Molecular recognition of a Tdi1 immunity protein by a minibinder

The target was a Tdi1 domain-containing immunity protein of the type VI secretion system, from Flavobacteriaceae; the sequence shown may be a single domain.

Target sequence: MNIESFKNKYKNQKKLIDQKSAELTTPIKEINELFEQFGGFSFEKGIFRIHNFETSKKWTEIICETFPKYTNRIIVFGFDWIGRQYAKDINENFTYLFDIATGEDFILEQHISEFFNVDLIEYADETLDITGFKSWNSKNIELKFNEVVAYKVPLWLGGKDDPSNYEIFDAEVNWEINRQLMNK

Starting binder, 66 residues: SLGEYREENMDEMIPEVIKYEKFKDENGETVFIVTFRKAIPDGASQIYIFRLTRTSVELLDTYIER

This is the structural model for those sequences.
């Protein structure tokens, strides 16, 4: 998969985690290539992160537990600074976006190469809220691989979608808190 | 679930998450300890400490902080 435009735009690239097992693969060729090249990488101080094979397996399970209709249909490949998770359909040319703060699942109707070469390039601010990240991150904090910016008061509890309500969380902790609040 | 606890036990509540821990128990299950703070009159706060797992919620403690 060719993502040269992505590499040229997102120049601050750091591998933050290594996987312990060398024998993992996915059923998706493009994702295997992505993880071989960029597995465990963070881009632009955490605006976007690419899973490795191990974290992808973990997060695919978490997403499918949250949204059971995706069981055996998706492979999670990345996530953004506000904790939304991105996945590819195993069989169809769709990319999905999952937002636990609102409980929404979206079909982007784009192949993963178009996600990297169009959405993250031509529509980068609409997709990742780069302006919001820069505004929030005036101190130039580098997010750890497992860290996301989320709401101190969850939206499910009446919190505001506003920078005054932002805080750094462990991504899994934030996901579980909101998953439980979403489930009645 | 935490949602069920909220419906049964919350009056008018805008609690913030102020602290958390994550660990594996002896069976390999992920446990989350999450602390919420709700502002109450006169600059005081109500604190709630929950133990969460994938299938459970338990209020471990609640108290007022000056």
């Amino acid at each position: 998969m060719n993502i040269e435009s992505f590499k040229n735009k997102y120049k601050n690239q750091k591998k933050l985690i290594d996987q312990k097992s060398a024998e993992l693969t996915t059923p998706i060729k493009e994702i295997n290539e992505l993880f071989e090249q960029f597995g465990g990488f963070s881009f632009e101080k955490g605006i976007f992160r690419i899973h490795n094979f191990e974290t992808s397996k973990k997060w695919t399970e978490i997403i499918c537990e949250t949204f059971p209709k995706y069981t055996n249909r998706i492979i999670v490949f990345g996530f953004d600074w506000i904790g939304r998770q991105y996945a590819k359909d195993i069989n169809e040319n769709f990319t999905y976006l999952f937002d636990i703060a609102t409980g929404e699942d979206f079909i982007l109707e784009q192949h993963i190469s178009e996600f990297f070469n169009v959405d993250l390039i031509e529509y980068a601010d609409e997709t990742l809220d780069i302006t919001g990240f820069k505004s929030w991150n005036s101190k130039n904090i580098e997010l750890k691989f497992n860290e996301v910016v989320a709401y101190k008061v969850p939206l499910w509890l009446g919190g505001k979608d506003d920078p005054s309500n932002y805080e750094i969380f462990d991504a899994e902790v934030n996901w579980e808190i909101n998953r439980q609040l979403m489930n009645k | 679930s935490l949602g069920e606890y909220r419906e049964e036990n919350m009056d008018e509540m805008i609690p913030e998450v102020i602290k958390y821990e994550k660990f594996k128990d002896e069976n390999g299950e992920t446990v989350f300890i999450v602390t919420f703070r709700k502002a109450i009159p006169d600059g005081a706060s109500q604190i709630y400490i929950f133990r969460l797992t994938r299938t459970s919620v338990e209020l471990l403690d609640t108290y007022i902080e000056r």

The target's site comprised a loop from Lys152 to Gly158, a strand from Ile168 to Asp170, and the C-terminal helix and tail from Glu172 to Lys184, with Lys58 and Glu65 nearby. All structures and binding outcomes were computed predictions, not measurements. Each variant carried mutations in the binder and was compared with the reference, the best design up to that point.

1. Serine 1 was changed to aspartate and proline 15 to tyrosine, both in loops. Ser1 had hydrogen-bonded to the backbone of target Asn183, and Pro15 had rested on target Leu157. Against the starting design, the pair lowered predicted affinity and was dropped. Asp1 held no steady contact, while Tyr15 only grazed the target's loop. Either loss could have been responsible.

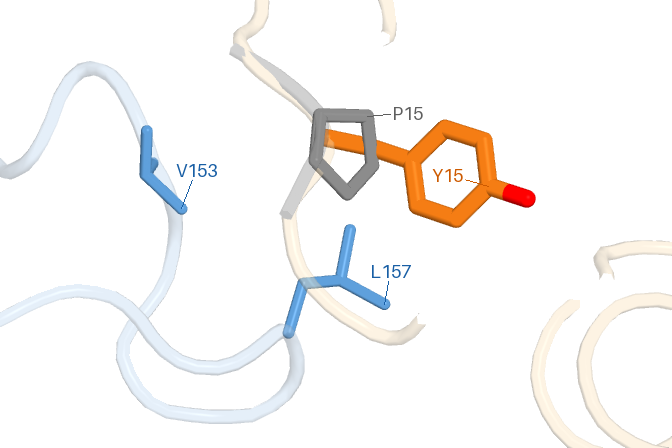
Proline 15 to tyrosine near target Val153 and Leu157, with the old side chain gray, the new one orange and target residues blue. Throughout, dashed lines are the polar contacts of just the one model drawn; the text goes by what most predictions agree on, which may be fewer bonds.

2. Leucine 2, in the first helix, was mutated to asparagine. It had packed against target Gln180 and Leu181, with a backbone hydrogen bond to Gln180. Once the change was made, the modelled interaction was severely undermined. No reliable pose emerged; a small polar amide probably could not replace leucine's hydrophobic packing.

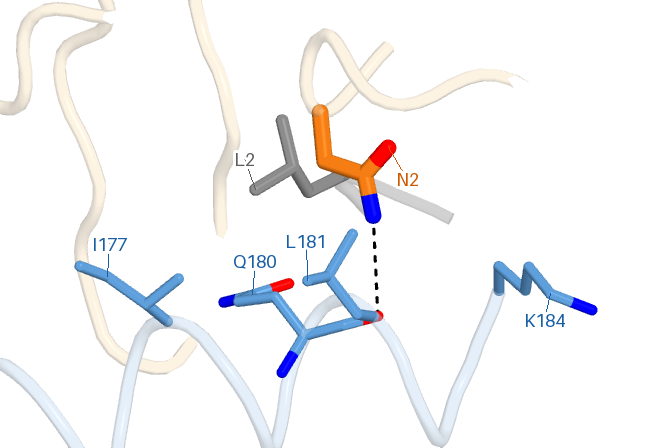
Leucine 2 to asparagine, with target Ile177, Gln180, Leu181 and Lys184.

3. Phenylalanine 32, which lay on the second strand against target Glu172, Val173 and Glu176, became methionine. Benchmarked against the reference, the variant ranked far lower for predicted binding. It could not be placed with confidence, suggesting that a flexible chain was a poor substitute for the flat ring.

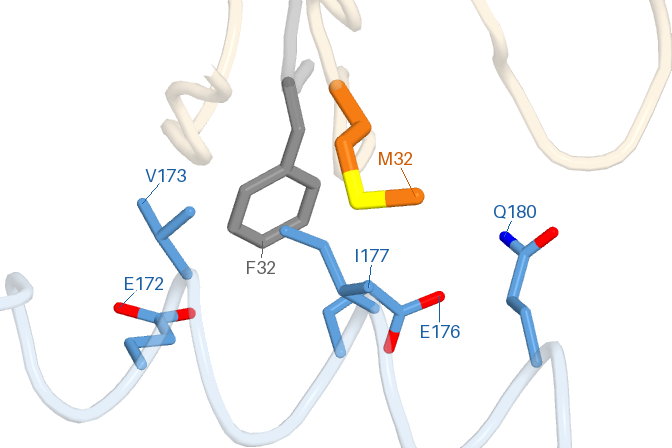
Phenylalanine 32 to methionine, laid onto the earlier pose, with target Glu172, Val173 and Glu176 among the residues drawn.

4. Glutamate 16, on the first strand and packed against target Lys152, was shortened to aspartate. In the model, this appeared to leave the binder much worse at binding. Its pose was uncertain. Since the charge was conserved, reach or aspartate's weaker preference for strands may have mattered.

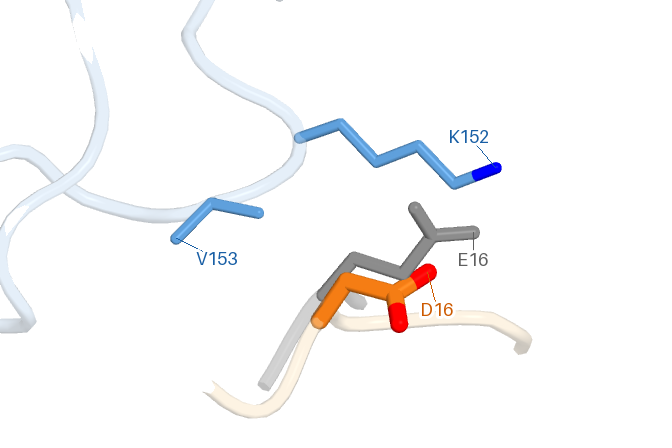
Glutamate 16 to aspartate, with target Lys152 and Val153.

5. Lysine 22 was replaced by leucine. From the first strand it had formed salt bridges with target Asp170 and Glu172 and packed on Glu172 and Val173, though close to the like charge of target Lys58. With leucine included, the binder was expected to underperform the reference by a wide margin. No dependable pose was found; the salt bridges had probably outweighed any repulsion.

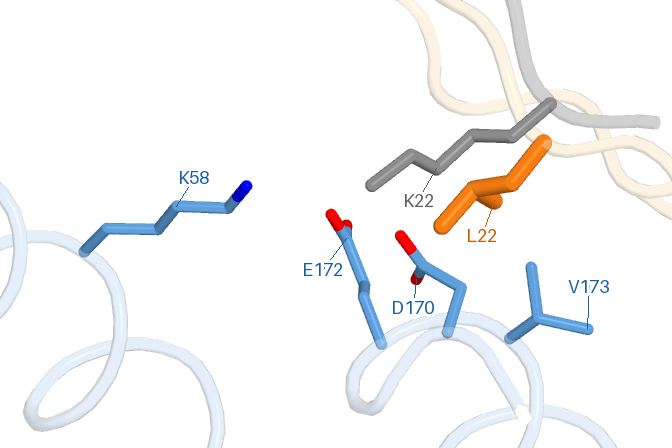
Lysine 22 to leucine, laid onto the earlier pose, with target Lys58, Asp170, Glu172 and Val173.

6. Glutamate 16, the neighbor of target Lys152, was next changed to arginine. With the reference as baseline, predicted affinity fell sharply, and the arrangement of the complex was unresolved. Repulsion from the lysine was plausible, although the aspartate variant showed that negative charge alone did not suffice.

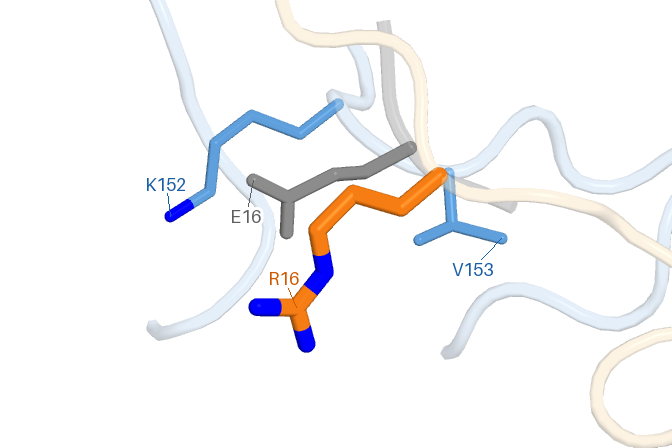
Glutamate 16 to arginine, laid onto the earlier pose, with target Lys152 and Val153.

7. Proline 15, the loop residue resting on target Leu157, was mutated alone to leucine. The modelled interaction was greatly strengthened, and this variant became the reference. Leu15 still packed on Leu157, while binder Glu16 gained contact with target Val153 and binder Val17 with target Pro154. An aliphatic side chain without proline's backbone constraint may have let this segment settle closer.

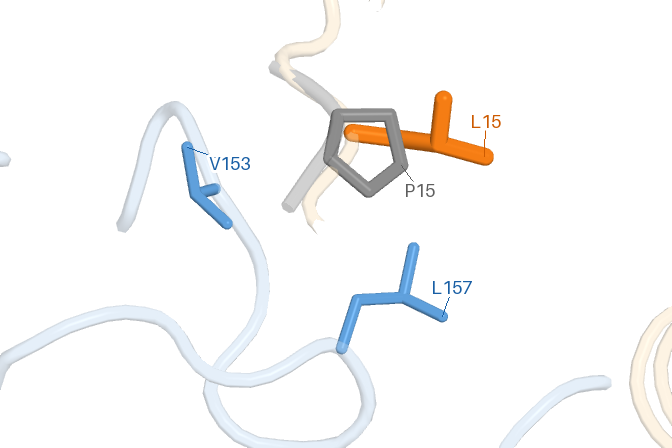
Proline 15 to leucine, with target Val153 and Leu157.

8. Leucine 52, on the third strand against target Gln180, became lysine. The variant ranked far below the reference for predicted binding and lacked a trustworthy pose. Placing a charge where the binder's sheet met the target's helix was probably costly.

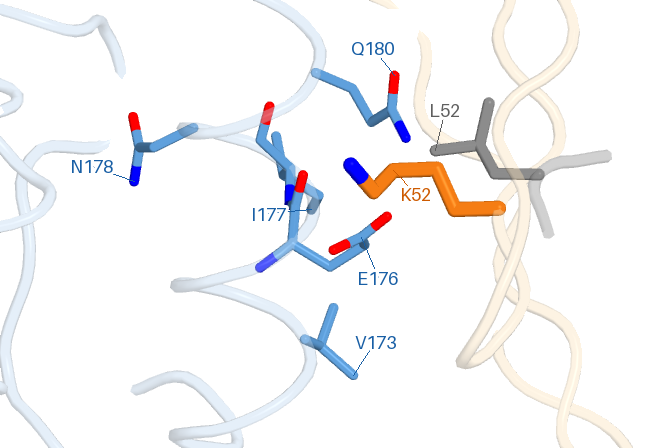
Leucine 52 to lysine, with target Val173, Glu176, Ile177, Asn178 and Gln180.

9. Arginine 54 was changed to lysine. In the reference, this loop residue formed salt bridges with target Glu65, Glu172 and Glu176, and a backbone hydrogen bond to the like-charged target Arg179. The mutation appeared to leave the modelled binder far worse at binding, with no settled pose. Arginine's longer reach and broad guanidinium group probably served the acidic cluster better than a single amine.

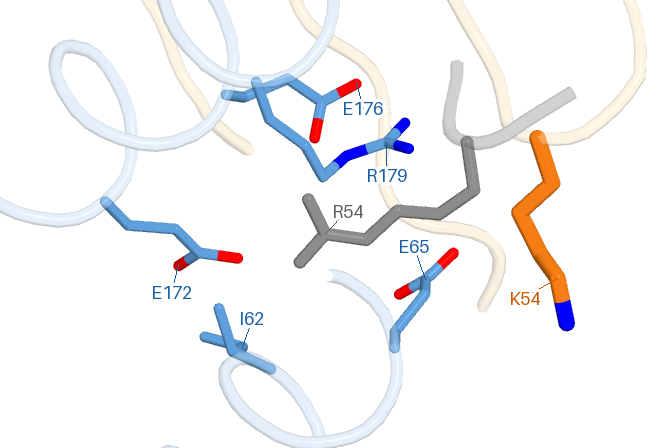
Arginine 54 to lysine, laid onto the earlier pose, with target Ile62, Glu65, Glu172, Glu176 and Arg179.

10. Tyrosine 20, on the first strand, was replaced by isoleucine. It had packed on target Phe169, Asp170 and Val173 and hydrogen-bonded to the Asp170 backbone. Carrying isoleucine, the binder was predicted to fall far short of the reference. It could not be positioned reliably, plausibly because isoleucine offered neither the ring nor the hydroxyl.

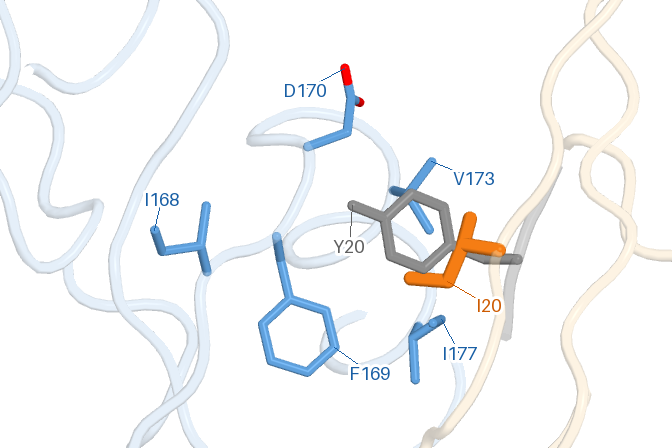
Tyrosine 20 to isoleucine, with target Ile168, Phe169, Asp170, Val173 and Ile177.

11. Valine 17, on the same strand, became phenylalanine. Its backbone had hydrogen-bonded to that of target Lys152, and it had packed on target Pro154, Phe169 and Ile177. Relative to the reference, predicted affinity dropped steeply. Phe17 kept these contacts except Pro154, but binder Arg6 lost its hydrogen bond to the target Trp156 backbone, and binder Tyr20 and Lys22 lost packing on target Phe169 and Glu172, respectively. The larger ring probably displaced its surroundings.

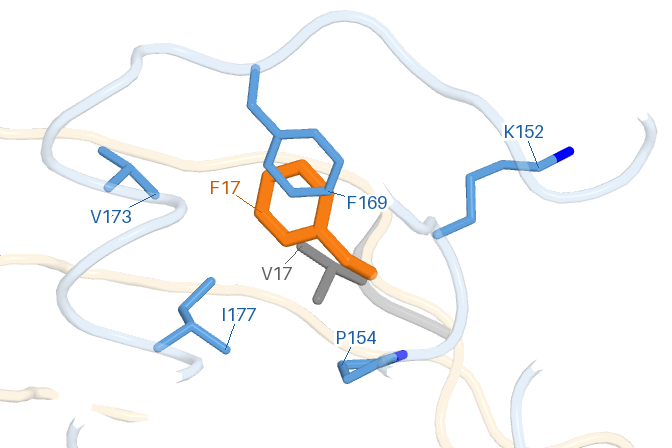
Valine 17 to phenylalanine, with target Lys152, Pro154, Phe169, Val173 and Ile177.

12. Methionine 13 was changed to glutamate and isoleucine 14 to asparagine. Both loop residues had only brushed target Leu157, and Ile14 also target Val153. Once both mutations were made, the predicted interaction was strengthened, and the pair was carried forward. Glu13 remained marginal, whereas Asn14 formed a main-chain hydrogen bond with the Leu157 backbone. A more favorable loop conformation was a possible cause, but neither mutation was tested alone.

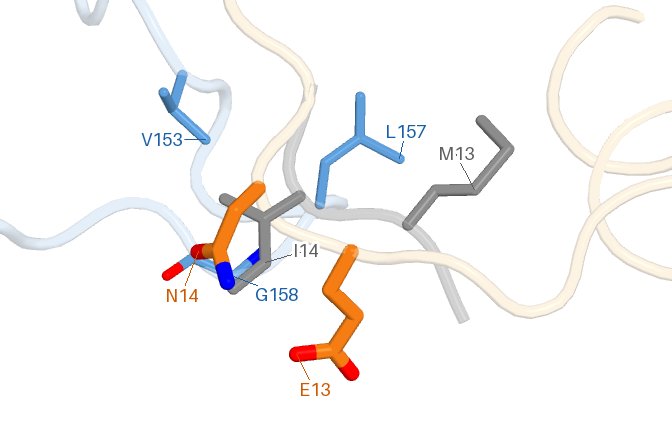
Methionine 13 to glutamate and isoleucine 14 to asparagine, with target Val153, Leu157 and Gly158.

13. Tyrosine 20 became glutamine, and leucine 59 became valine. Tyr20 had engaged target Phe169, Asp170 and Val173; Leu59, on the fourth strand, had no steady target contact. The variant ranked below the reference for predicted binding. Gln20 hydrogen-bonded to the backbone of target Ile168 and Asp170 and packed on Phe169 and Val173, while Val59 stayed out of contact. Binder Lys22 gained packing on target Asp170, and binder Val17 lost target Pro154. Either the missing ring or a change within the binder's sheet could have been the cost.

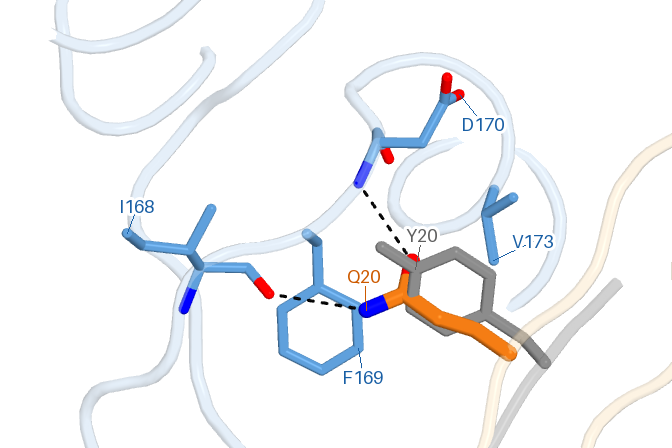
Tyrosine 20 to glutamine, with target Ile168, Phe169, Asp170 and Val173.

14. Phenylalanine 32 was mutated to tyrosine and arginine 54 to methionine. Phe32 had covered target Glu172, Val173 and Glu176; Arg54 had paired with target Glu65 and made a backbone hydrogen bond to target Arg179. In the model, the binder appeared much worse at binding, and no credible pose resulted. The lost salt bridge and the added hydroxyl were both possible causes.

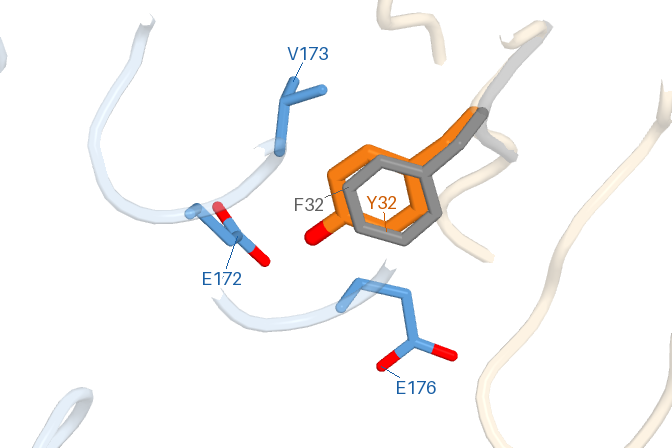
Phenylalanine 32 to tyrosine, laid onto the earlier pose, with target Glu172, Val173 and Glu176.

15. Glutamate 12, a loop residue without steady target contact, became proline. With proline present, the binder was expected to underperform the reference. Pro12 just skimmed target Leu157, while binder Val17 lost target Pro154 and binder Phe36 lost Leu157. Proline may have constrained the loop unfavorably, though the contacts did not establish a cause.

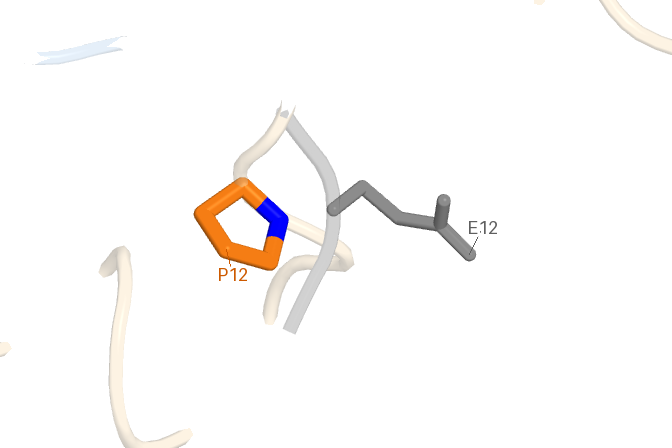
Glutamate 12 to proline, with no target residue close enough to be drawn.

16. Leucine 2 was changed to tyrosine and threonine 53, on the third strand, to alanine. Both had made backbone hydrogen bonds to target Gln180, and Leu2 had packed on Gln180 and Leu181. Against the reference, the pair greatly lowered predicted affinity. Ala53 kept its bond, but Tyr2 had no steady contact. Binder Ser1, Gly3 and Arg6 lost their respective contacts with target Asn183, Gln180 and Leu157, although binder Leu52 gained target Glu176 and Ile177. This suggested that the first helix had been dislodged, perhaps by the bulky ring, though the mutations were not separated.

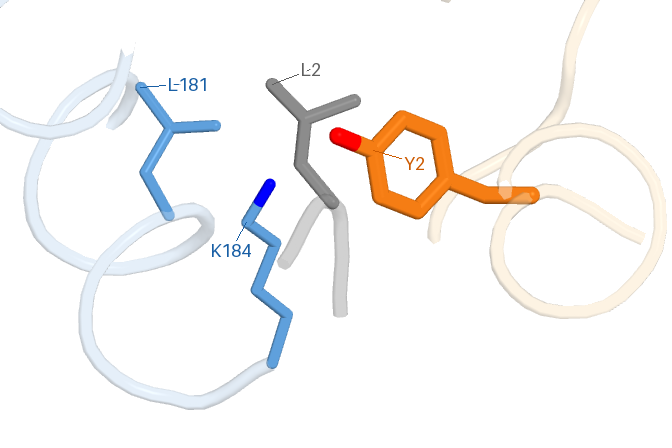
Leucine 2 to tyrosine, with the old binder laid onto the new pose, near target Leu181 and Lys184.

17. Arginine 6, which packed on target Leu157 from the first helix, became methionine. The computed interaction was strengthened, and the mutation was kept. Met6 packed on Leu157, now joined by binder Glu12; an uncharged side chain probably suited this hydrophobic partner better. Binder Val17 and Phe36 lost the same contacts as in variant 15, so those losses alone did not decide the outcome.

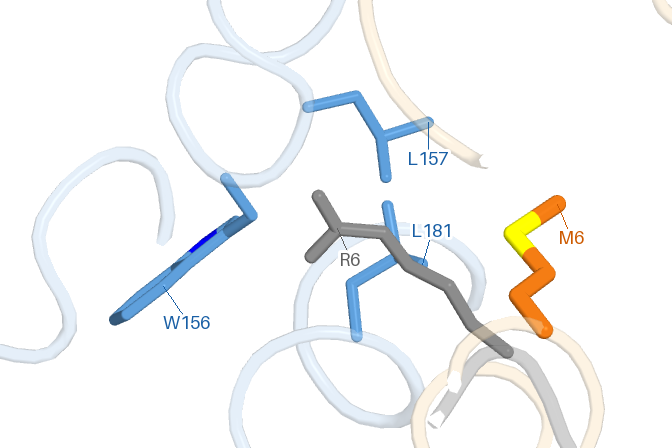
Arginine 6 to methionine, with target Trp156, Leu157 and Leu181.

The best design combined arginine 6 to methionine, methionine 13 to glutamate, isoleucine 14 to asparagine and proline 15 to leucine. Its predicted binding ranked far above that of the starting design, and its interface was modelled with confidence.

Final binder: SLGEYMEENMDEENLEVIKYEKFKDENGETVFIVTFRKAIPDGASQIYIFRLTRTSVELLDTYIER

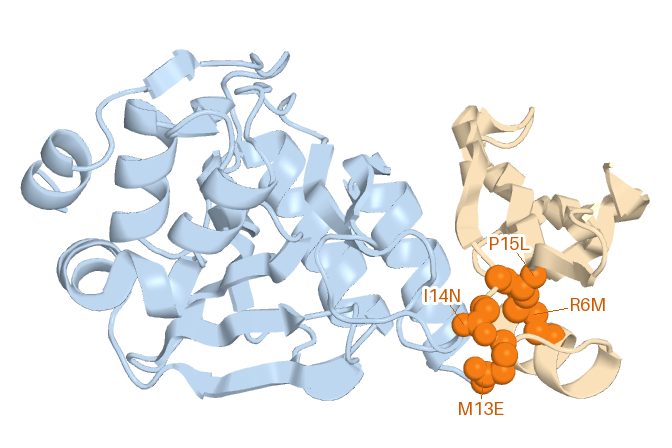
The final complex, with the target pale blue, the binder pale orange and side chains that differ from the start as orange spheres.

The predictions favored a binder that surrounded target Leu157 with flexible nonpolar side chains at positions 6 and 15, with a backbone hydrogen bond from position 14. Every retained mutation lay in this region.

Elsewhere they favored the original chemistry. Binder Leu2 packed on target Gln180 and Leu181, beside backbone hydrogen bonds from positions 2, 3 and 53 to Gln180. Position 52 preferred leucine to lysine. The target surface around Phe169, Val173 and Ile177 suited a compact valine at 17, tyrosine at 20 and phenylalanine at 32. Its charged border called for glutamate at 16 beside target Lys152, lysine at 22 for target Asp170 and Glu172, and arginine at 54 for target Glu65.

The predictions argued against extra bulk at 17, proline at 12 or 15, a small polar residue at 2, and loss of the rings at 20 and 32 or the charge at 22. Even mutations that conserved charge, at 16 and 54, were strongly disfavored.